Biochemist: The target is a bacterial WG repeat-containing protein: MKRMALFLISLSLLGATHVYAQSPKDLGDLMRRGNVYLDADTREVYTGPVFARFGEGVISETGVLENGKKDGRYEYFYLSSRVRMIETYSAGILDGPTETYFKNEQLADKGSYREGEWDGPYEAYWVRGWLAERGDWTLGERCGDWISFGQTIMYPACPN

The starting design is a 64-residue minibinder: MDLLSEFTKEEIAQGKAAFKFVEKMKGVNLKLPDETLREFLEMRKKGASHAEKEAFFEKLIAKA

This is the structural model for those sequences.
Amino acid sequence: MKRMALFLISLSLLGATHVYAQSPKDLGDLMRRGNVYLDADTREVYTGPVFARFGEGVISETGVLENGKKDGRYEYFYLSSRVRMIETYSAGILDGPTETYFKNEQLADKGSYREGEWDGPYEAYWVRGWLAERGDWTLGERCGDWISFGQTIMYPACPN
Amino acid sequence: MDLLSEFTKEEIAQGKAAFKFVEKMKGVNLKLPDETLREFLEMRKKGASHAEKEAFFEKLIAKA
């Protein structure tokens, strides 16, 4: 009796790992051509994991380049290695969830981008955890009711 | 020269109220020349993160 099912499972799993099997590259070691990162040796657009460091060698940034552009989740760090910011990119443009944090690990803001603009629910907090702002964005414009710096502000209704 | 000409009266009032709120919350007095208010209003219009806006206020407080 042949063990064909085990081979098929193994082949499927192996196919999924190739894009990100390589060691991460330092963004500072890549070449830039316009808005695209290239491997400095091969001069090909780079696809794969990347990082950056502070001058002290501590990781400042991690993520992935796809066809030389930021893609997916990017994490940025304080010198303490605590998370400072999480962003989501699509083809080099902010698109998707974003969160920022204070050094004490408290949430500072949370929202989403669409095609480089704020879009959807948004909330922000002072460093001690008090609400600073809450409302909705529609492609870079505030809409609906907001709480902002201790005040209620009524903007035009959000489009459906 | 009117540094605030690109903002509506409502935007200007909301920016001033934000400064009053921060003064009350932090227990400080802040100087608010038009240049400083303009900088905050531009950050607000661009949707700068709250961490960036808090850093802006912390710099002002350090000078106060």

Where do they meet?

Structural biologist: On a patch of target strands and loops, where Trp126 and Phe149 offer aromatic surfaces to the binder's three helices, and Asp109, Glu133 and Arg142 offer polar partners. All structures here are predicted, and the binding outcomes are computed from them rather than measured.

Biochemist: Each step is compared with the running best, beginning with H50W. In binder helix 3, His50 touches the target's Ala124, Trp126, Ala132 and Phe149, and its backbone hydrogen-bonds to Asp109. What happens?

Structural biologist: Predicted affinity falls, and the model cannot place the binder with confidence. Tryptophan may be too bulky for this spot.

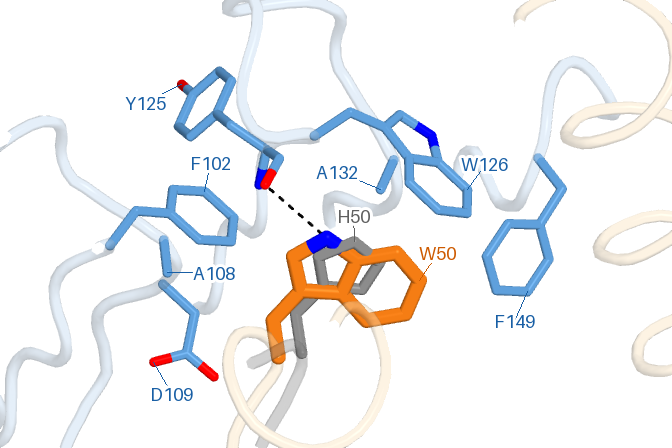
H50W near target Asp109, Trp126 and Phe149, with the old side chain gray, the new one orange and target residues blue. The close-ups each come from a single predicted structure, whose polar contacts are dashed; the text follows the consensus of the predictions, so the two can differ.

Biochemist: What about H50K, which puts lysine among those same neighbors?

Structural biologist: The design is far less likely to bind, by the model, and has no reliable pose. Both swaps suggest that histidine's compact ring fits better than a larger ring or a flexible, charged chain.

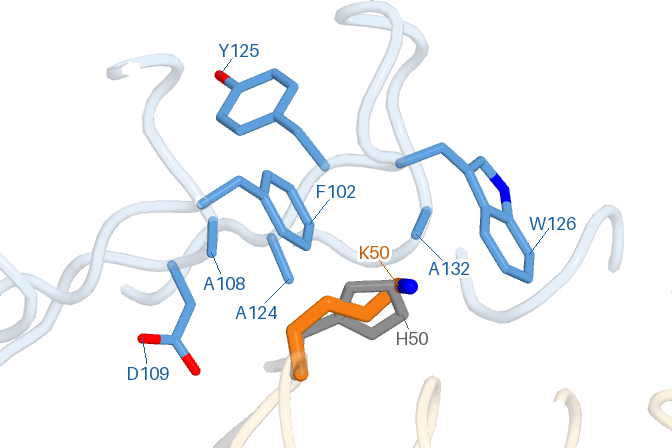
H50K beside target Asp109, Ala124 and Trp126.

Biochemist: K46G replaces a helix 2 lysine that has no consistent target contact. Does it matter?

Structural biologist: Predicted affinity falls, and the docking becomes uncertain. Contacts don't explain this, though glycine may loosen the helix.

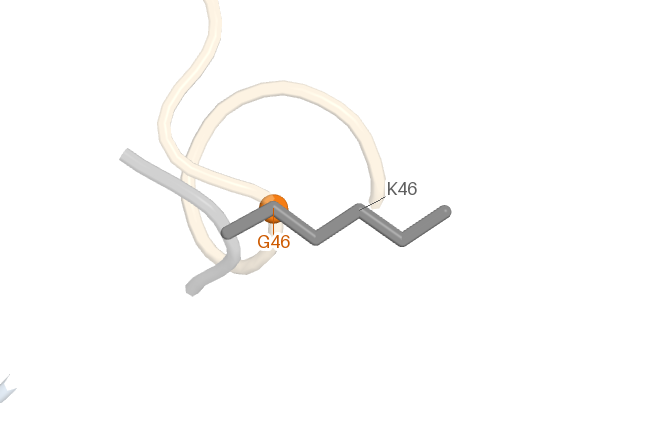
K46G, with no target residue near enough to draw.

Biochemist: In helix 1, Phe21 rests against the target's Trp126, Phe149 and Gly150. How does F21M fare?

Structural biologist: By the model, it is less likely to bind. No clear pose emerges. Methionine is hydrophobic too, but probably cannot replace a flat ring among aromatic neighbors.

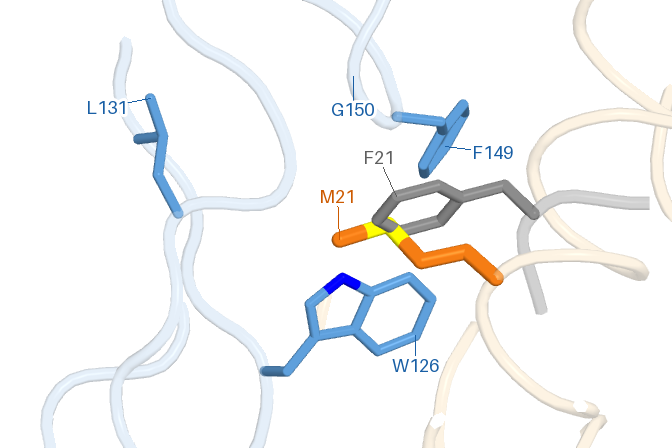
F21M with target Trp126, Phe149 and Gly150.

Biochemist: And A17N, where helix 1 touches the target's Gln151?

Structural biologist: Predicted affinity rises, making this the running best. Asn17 still lies against Gln151. An amide may suit that polar neighbor better than a methyl group, although no new hydrogen bond appears.

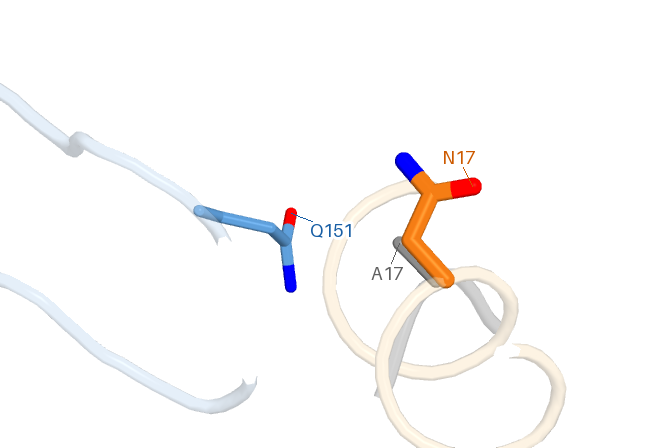
A17N next to target Gln151.

Biochemist: Phe57, in helix 3, leans on the target's Phe149. What does F57M do?

Structural biologist: It brings a large fall in predicted affinity and leaves the binder's placement unresolved. The loss of ring-to-ring packing is a plausible cause.

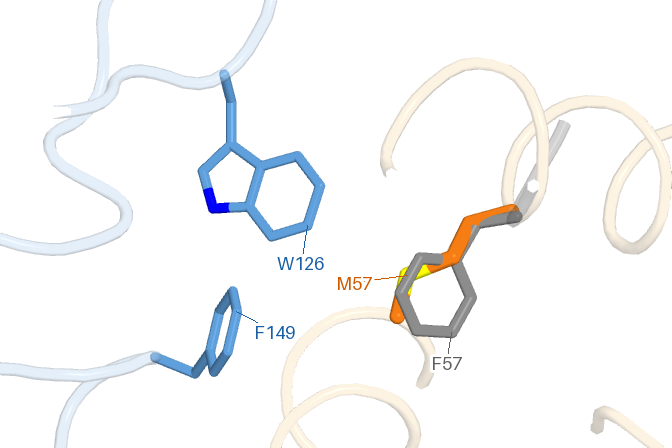
F57M near target Trp126 and Phe149.

Biochemist: R44L is in helix 2. Arg44 hydrogen-bonds to the target's Ser148 and Tyr155, and lies against the like-charged Arg142, bonding to it through its own backbone. What does leucine do there?

Structural biologist: Predicted affinity falls steeply, with no dependable pose. Arginine's hydrogen bonds may outweigh any charge repulsion.

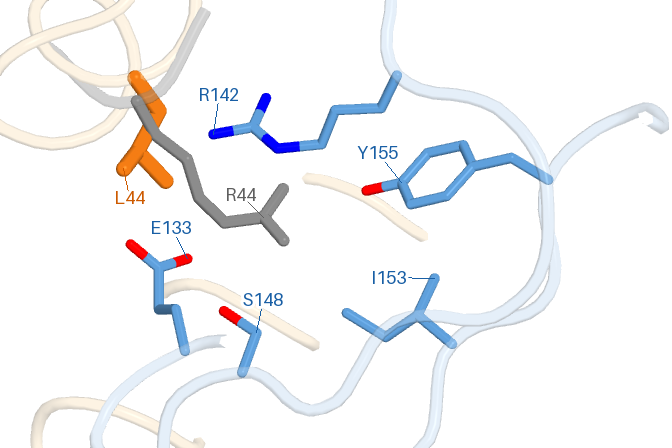
R44L laid onto the earlier design's pose, near target Arg142, Ser148 and Tyr155.

Biochemist: Ala18, in helix 1, contacts the target's Phe149. What comes of A18N?

Structural biologist: The model makes it much less likely to bind and finds no convincing arrangement. Asparagine may sit poorly against the ring, but that is a guess.

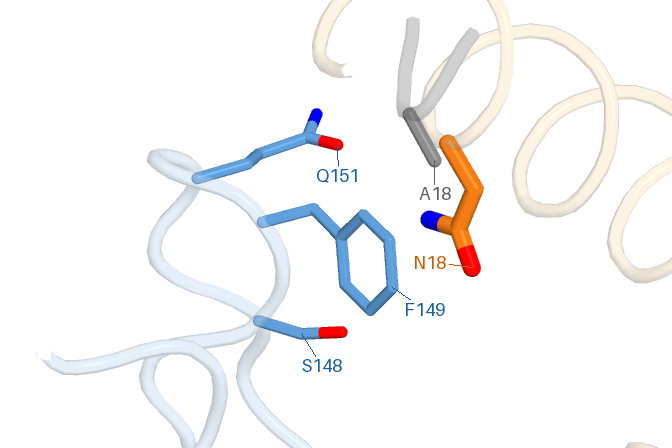
A18N with target Ser148, Phe149 and Gln151.

Biochemist: What about F21V, replacing the ring that meets the target's Trp126, Phe149 and Gly150?

Structural biologist: Predicted affinity falls sharply, and the pose is uncertain. Valine probably reaches less of that surface than methionine, and is also less suited to helices.

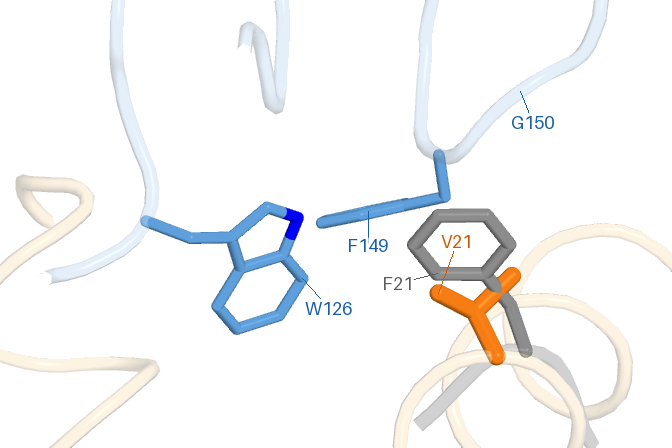
F21V facing target Trp126, Phe149 and Gly150.

Biochemist: R44I returns to the arginine beside the target's Arg142, Ser148 and Tyr155. How does isoleucine compare?

Structural biologist: It too is far less likely to bind, by the model, with no settled pose. Like leucine, it offers no side-chain hydrogen bonds, which may be the shared problem.

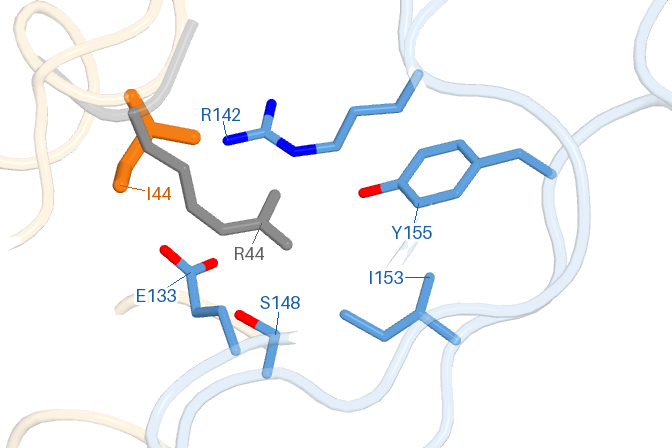
R44I laid onto the earlier design's pose, beside target Arg142, Ser148 and Tyr155.

Biochemist: In helix 3 of the running best, Ala51 hydrogen-bonds through its backbone to the target's Asp109. What follows from A51H?

Structural biologist: Predicted affinity rises greatly, and the swap joins A17N in the running best. His51 keeps that bond, hydrogen-bonds to the target's Tyr78 and the backbone of Tyr101, and nestles against Thr100, Phe102 and Ala108. Binder His50 gains bonds to target Tyr122 and Tyr125, while a few contacts elsewhere disappear. A ring that both packs and hydrogen-bonds seems to suit this partly polar patch.

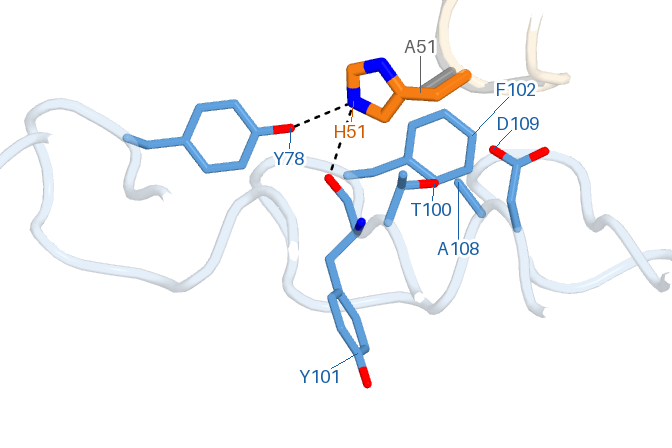
A51H among target Tyr78, Thr100, Tyr101, Phe102 and Ala108.

Biochemist: With His51 present, Phe21 still touches the target's Trp126, Phe149 and Gly150. What does F21V do now?

Structural biologist: Again predicted affinity falls a long way. This time there is a pose, in which Val21 reaches only Trp126 and binder Val22 also loses Phe149. That supports the idea that valine is too short.

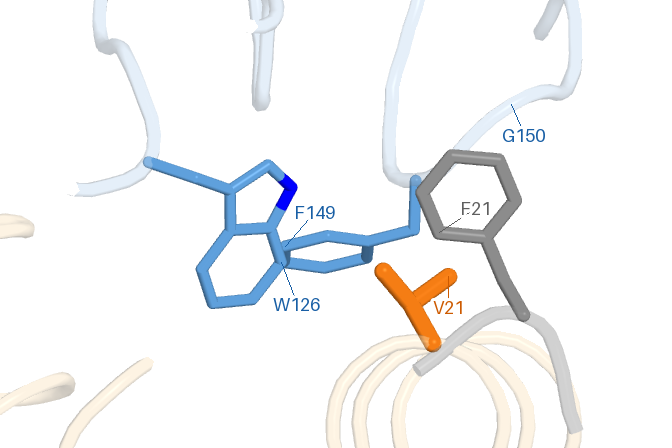
F21V in the His51 design, with target Trp126, Phe149 and Gly150.

Biochemist: And A18D, at the alanine against the target's Phe149?

Structural biologist: Predicted affinity is about unchanged, so the running best keeps Ala18. Asp18 still touches Phe149, which gains contact with binder His50 and loses it with Phe40. The contacts don't explain why aspartate is tolerated when asparagine is not, and the asparagine design lacks His51, so the comparison is imperfect.

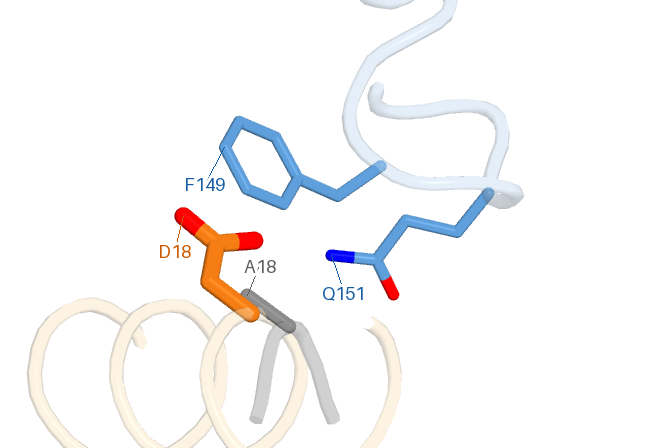
A18D beside target Phe149 and Gln151.

Biochemist: Glu54, in helix 3, lies against the target's Phe102 and Trp126. What is the effect of E54Q?

Structural biologist: The design becomes less likely to bind, by the model. Yet Gln54 keeps both contacts, touches the target's Val127 and hydrogen-bonds to its backbone. Perhaps the negative charge matters in a way the contacts don't show.

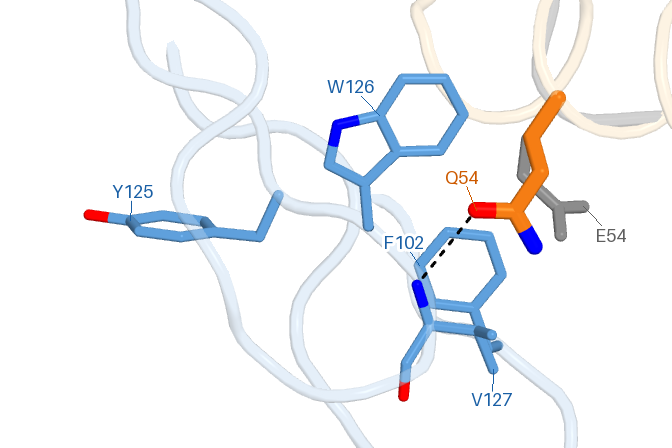
E54Q with target Phe102, Trp126 and Val127.

Biochemist: Binder Arg44 now contacts the target's Arg142 and Tyr155. How does R44V turn out?

Structural biologist: Predicted affinity falls heavily, and no trustworthy pose remains. All three aliphatic replacements behave alike, suggesting a need for arginine's reach or polar tip.

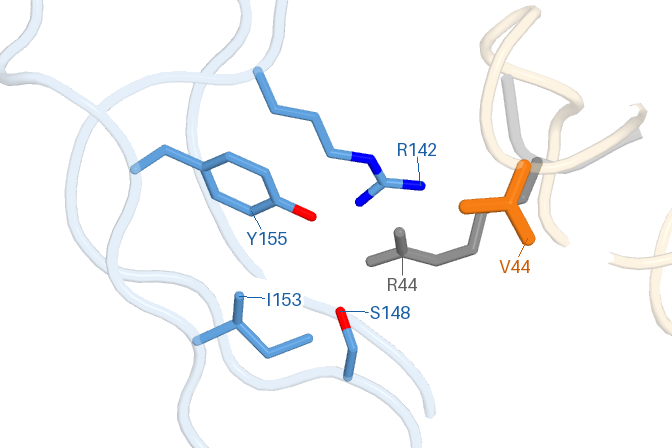
R44V near target Arg142, Ser148 and Tyr155.

Biochemist: F57Y adds a hydroxyl to the ring touching the target's Phe149. What does the model say?

Structural biologist: That it is much less likely to bind. Tyr57 touches both Phe149 and Trp126, but binder Val22 loses Phe149, and His51 loses the target's Tyr101 and Phe102. Accommodating the hydroxyl may shift the binder or bury a polar group unfavorably.

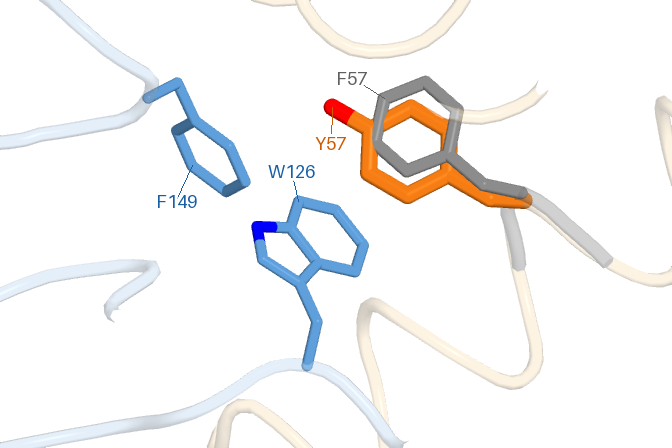
F57Y beside target Trp126 and Phe149.

Biochemist: Lys26, in helix 1, has no lasting contact with the target. What about K26E?

Structural biologist: Predicted affinity rises, and the swap is carried forward with A17N and A51H. Glu26 lies against the target's Arg128 and Trp130, forming a salt bridge with the first and a hydrogen bond with the second. Binder Phe21, Val22 and Met25 leave Trp126, while Phe21 gains Trp130 and Phe57 gains Trp126. Reversing the charge probably makes Arg128 an attractive partner.

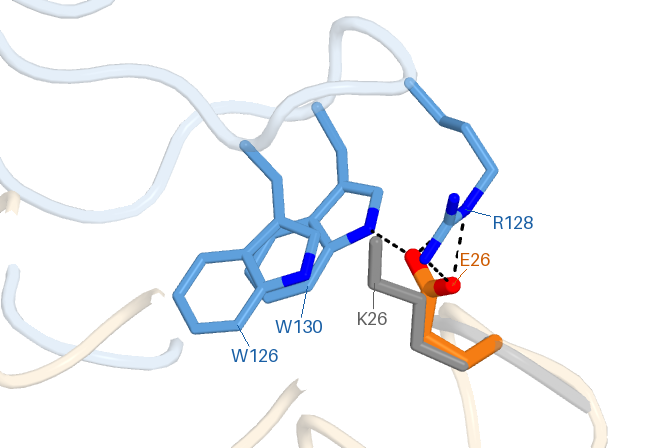
K26E, with the old binder laid onto the new pose, near target Trp126, Arg128 and Trp130.

Biochemist: A18L enlarges the side chain meeting the target's Phe149. How does that step go?

Structural biologist: There is a large fall in predicted affinity. Leu18 still touches Phe149, but binder Phe57 no longer does, and Gln14 loses the target's Gln151 and Ile153. Leucine may crowd its neighbors away, although the aspartate result shows that alanine is not the only residue that fits.

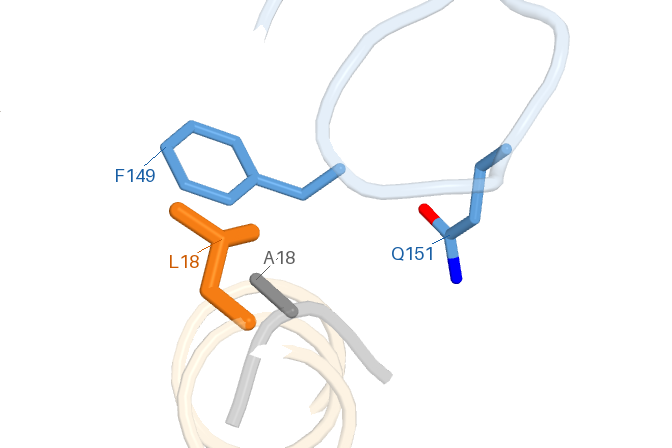
A18L next to target Phe149 and Gln151.

Biochemist: And E26D, at the glutamate paired with the target's Arg128 and Trp130?

Structural biologist: By the model, it is far less likely to bind. Asp26 keeps the salt bridge and the Trp130 hydrogen bond, and adds one to the target's Trp126, but no longer packs against Trp130. Glutamate's extra length may give better geometry, though the contacts hardly explain so large a change.

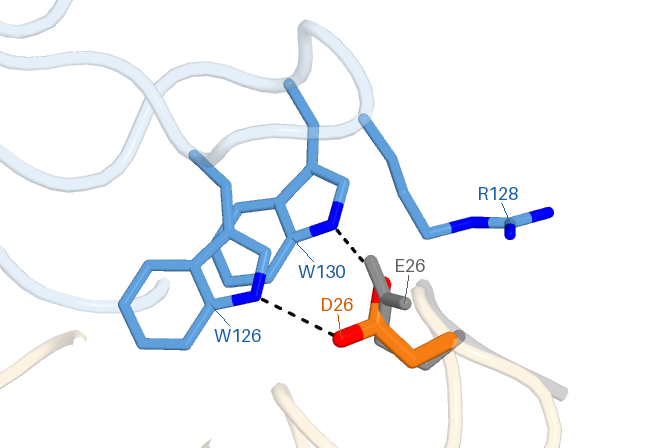
E26D with target Trp126, Arg128 and Trp130.

Biochemist: Which design is best overall?

Structural biologist: The one carrying A17N, A51H and K26E. Its modelled interface is confident, and its predicted affinity is far above the start's: MDLLSEFTKEEIAQGKNAFKFVEKMEGVNLKLPDETLREFLEMRKKGASHHEKEAFFEKLIAKA

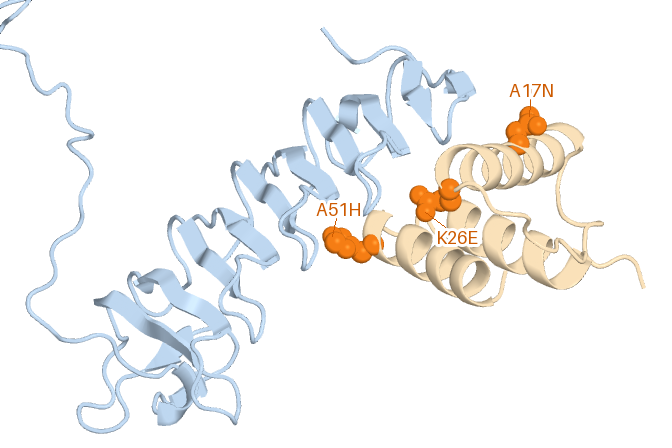
The final complex, with the target pale blue, the binder pale orange and the side chains changed by A17N, K26E and A51H as orange spheres.

Biochemist: So what does this target want from a binder?

Structural biologist: The predictions favor phenylalanines at binder positions 21 and 57, against the target's aromatic patch of Trp126, Trp130 and Phe149. Around them, they favor histidines at 50 and 51 for packing and hydrogen bonds, asparagine at 17 beside target Gln151, and glutamate at 26 to reach target Arg128 and Trp130. They also favor keeping binder Glu54 and Arg44, although Arg44 is not among the final pose's contacts. Position 18 accepts alanine or aspartate.

They disfavor methionine or valine at 21, methionine or tyrosine at 57, tryptophan or lysine at 50, aliphatic residues at 44, glycine at 46, and leucine or asparagine at 18. Even shortening Glu26 or neutralizing Glu54 lowers predicted affinity, despite an added hydrogen bond in each case.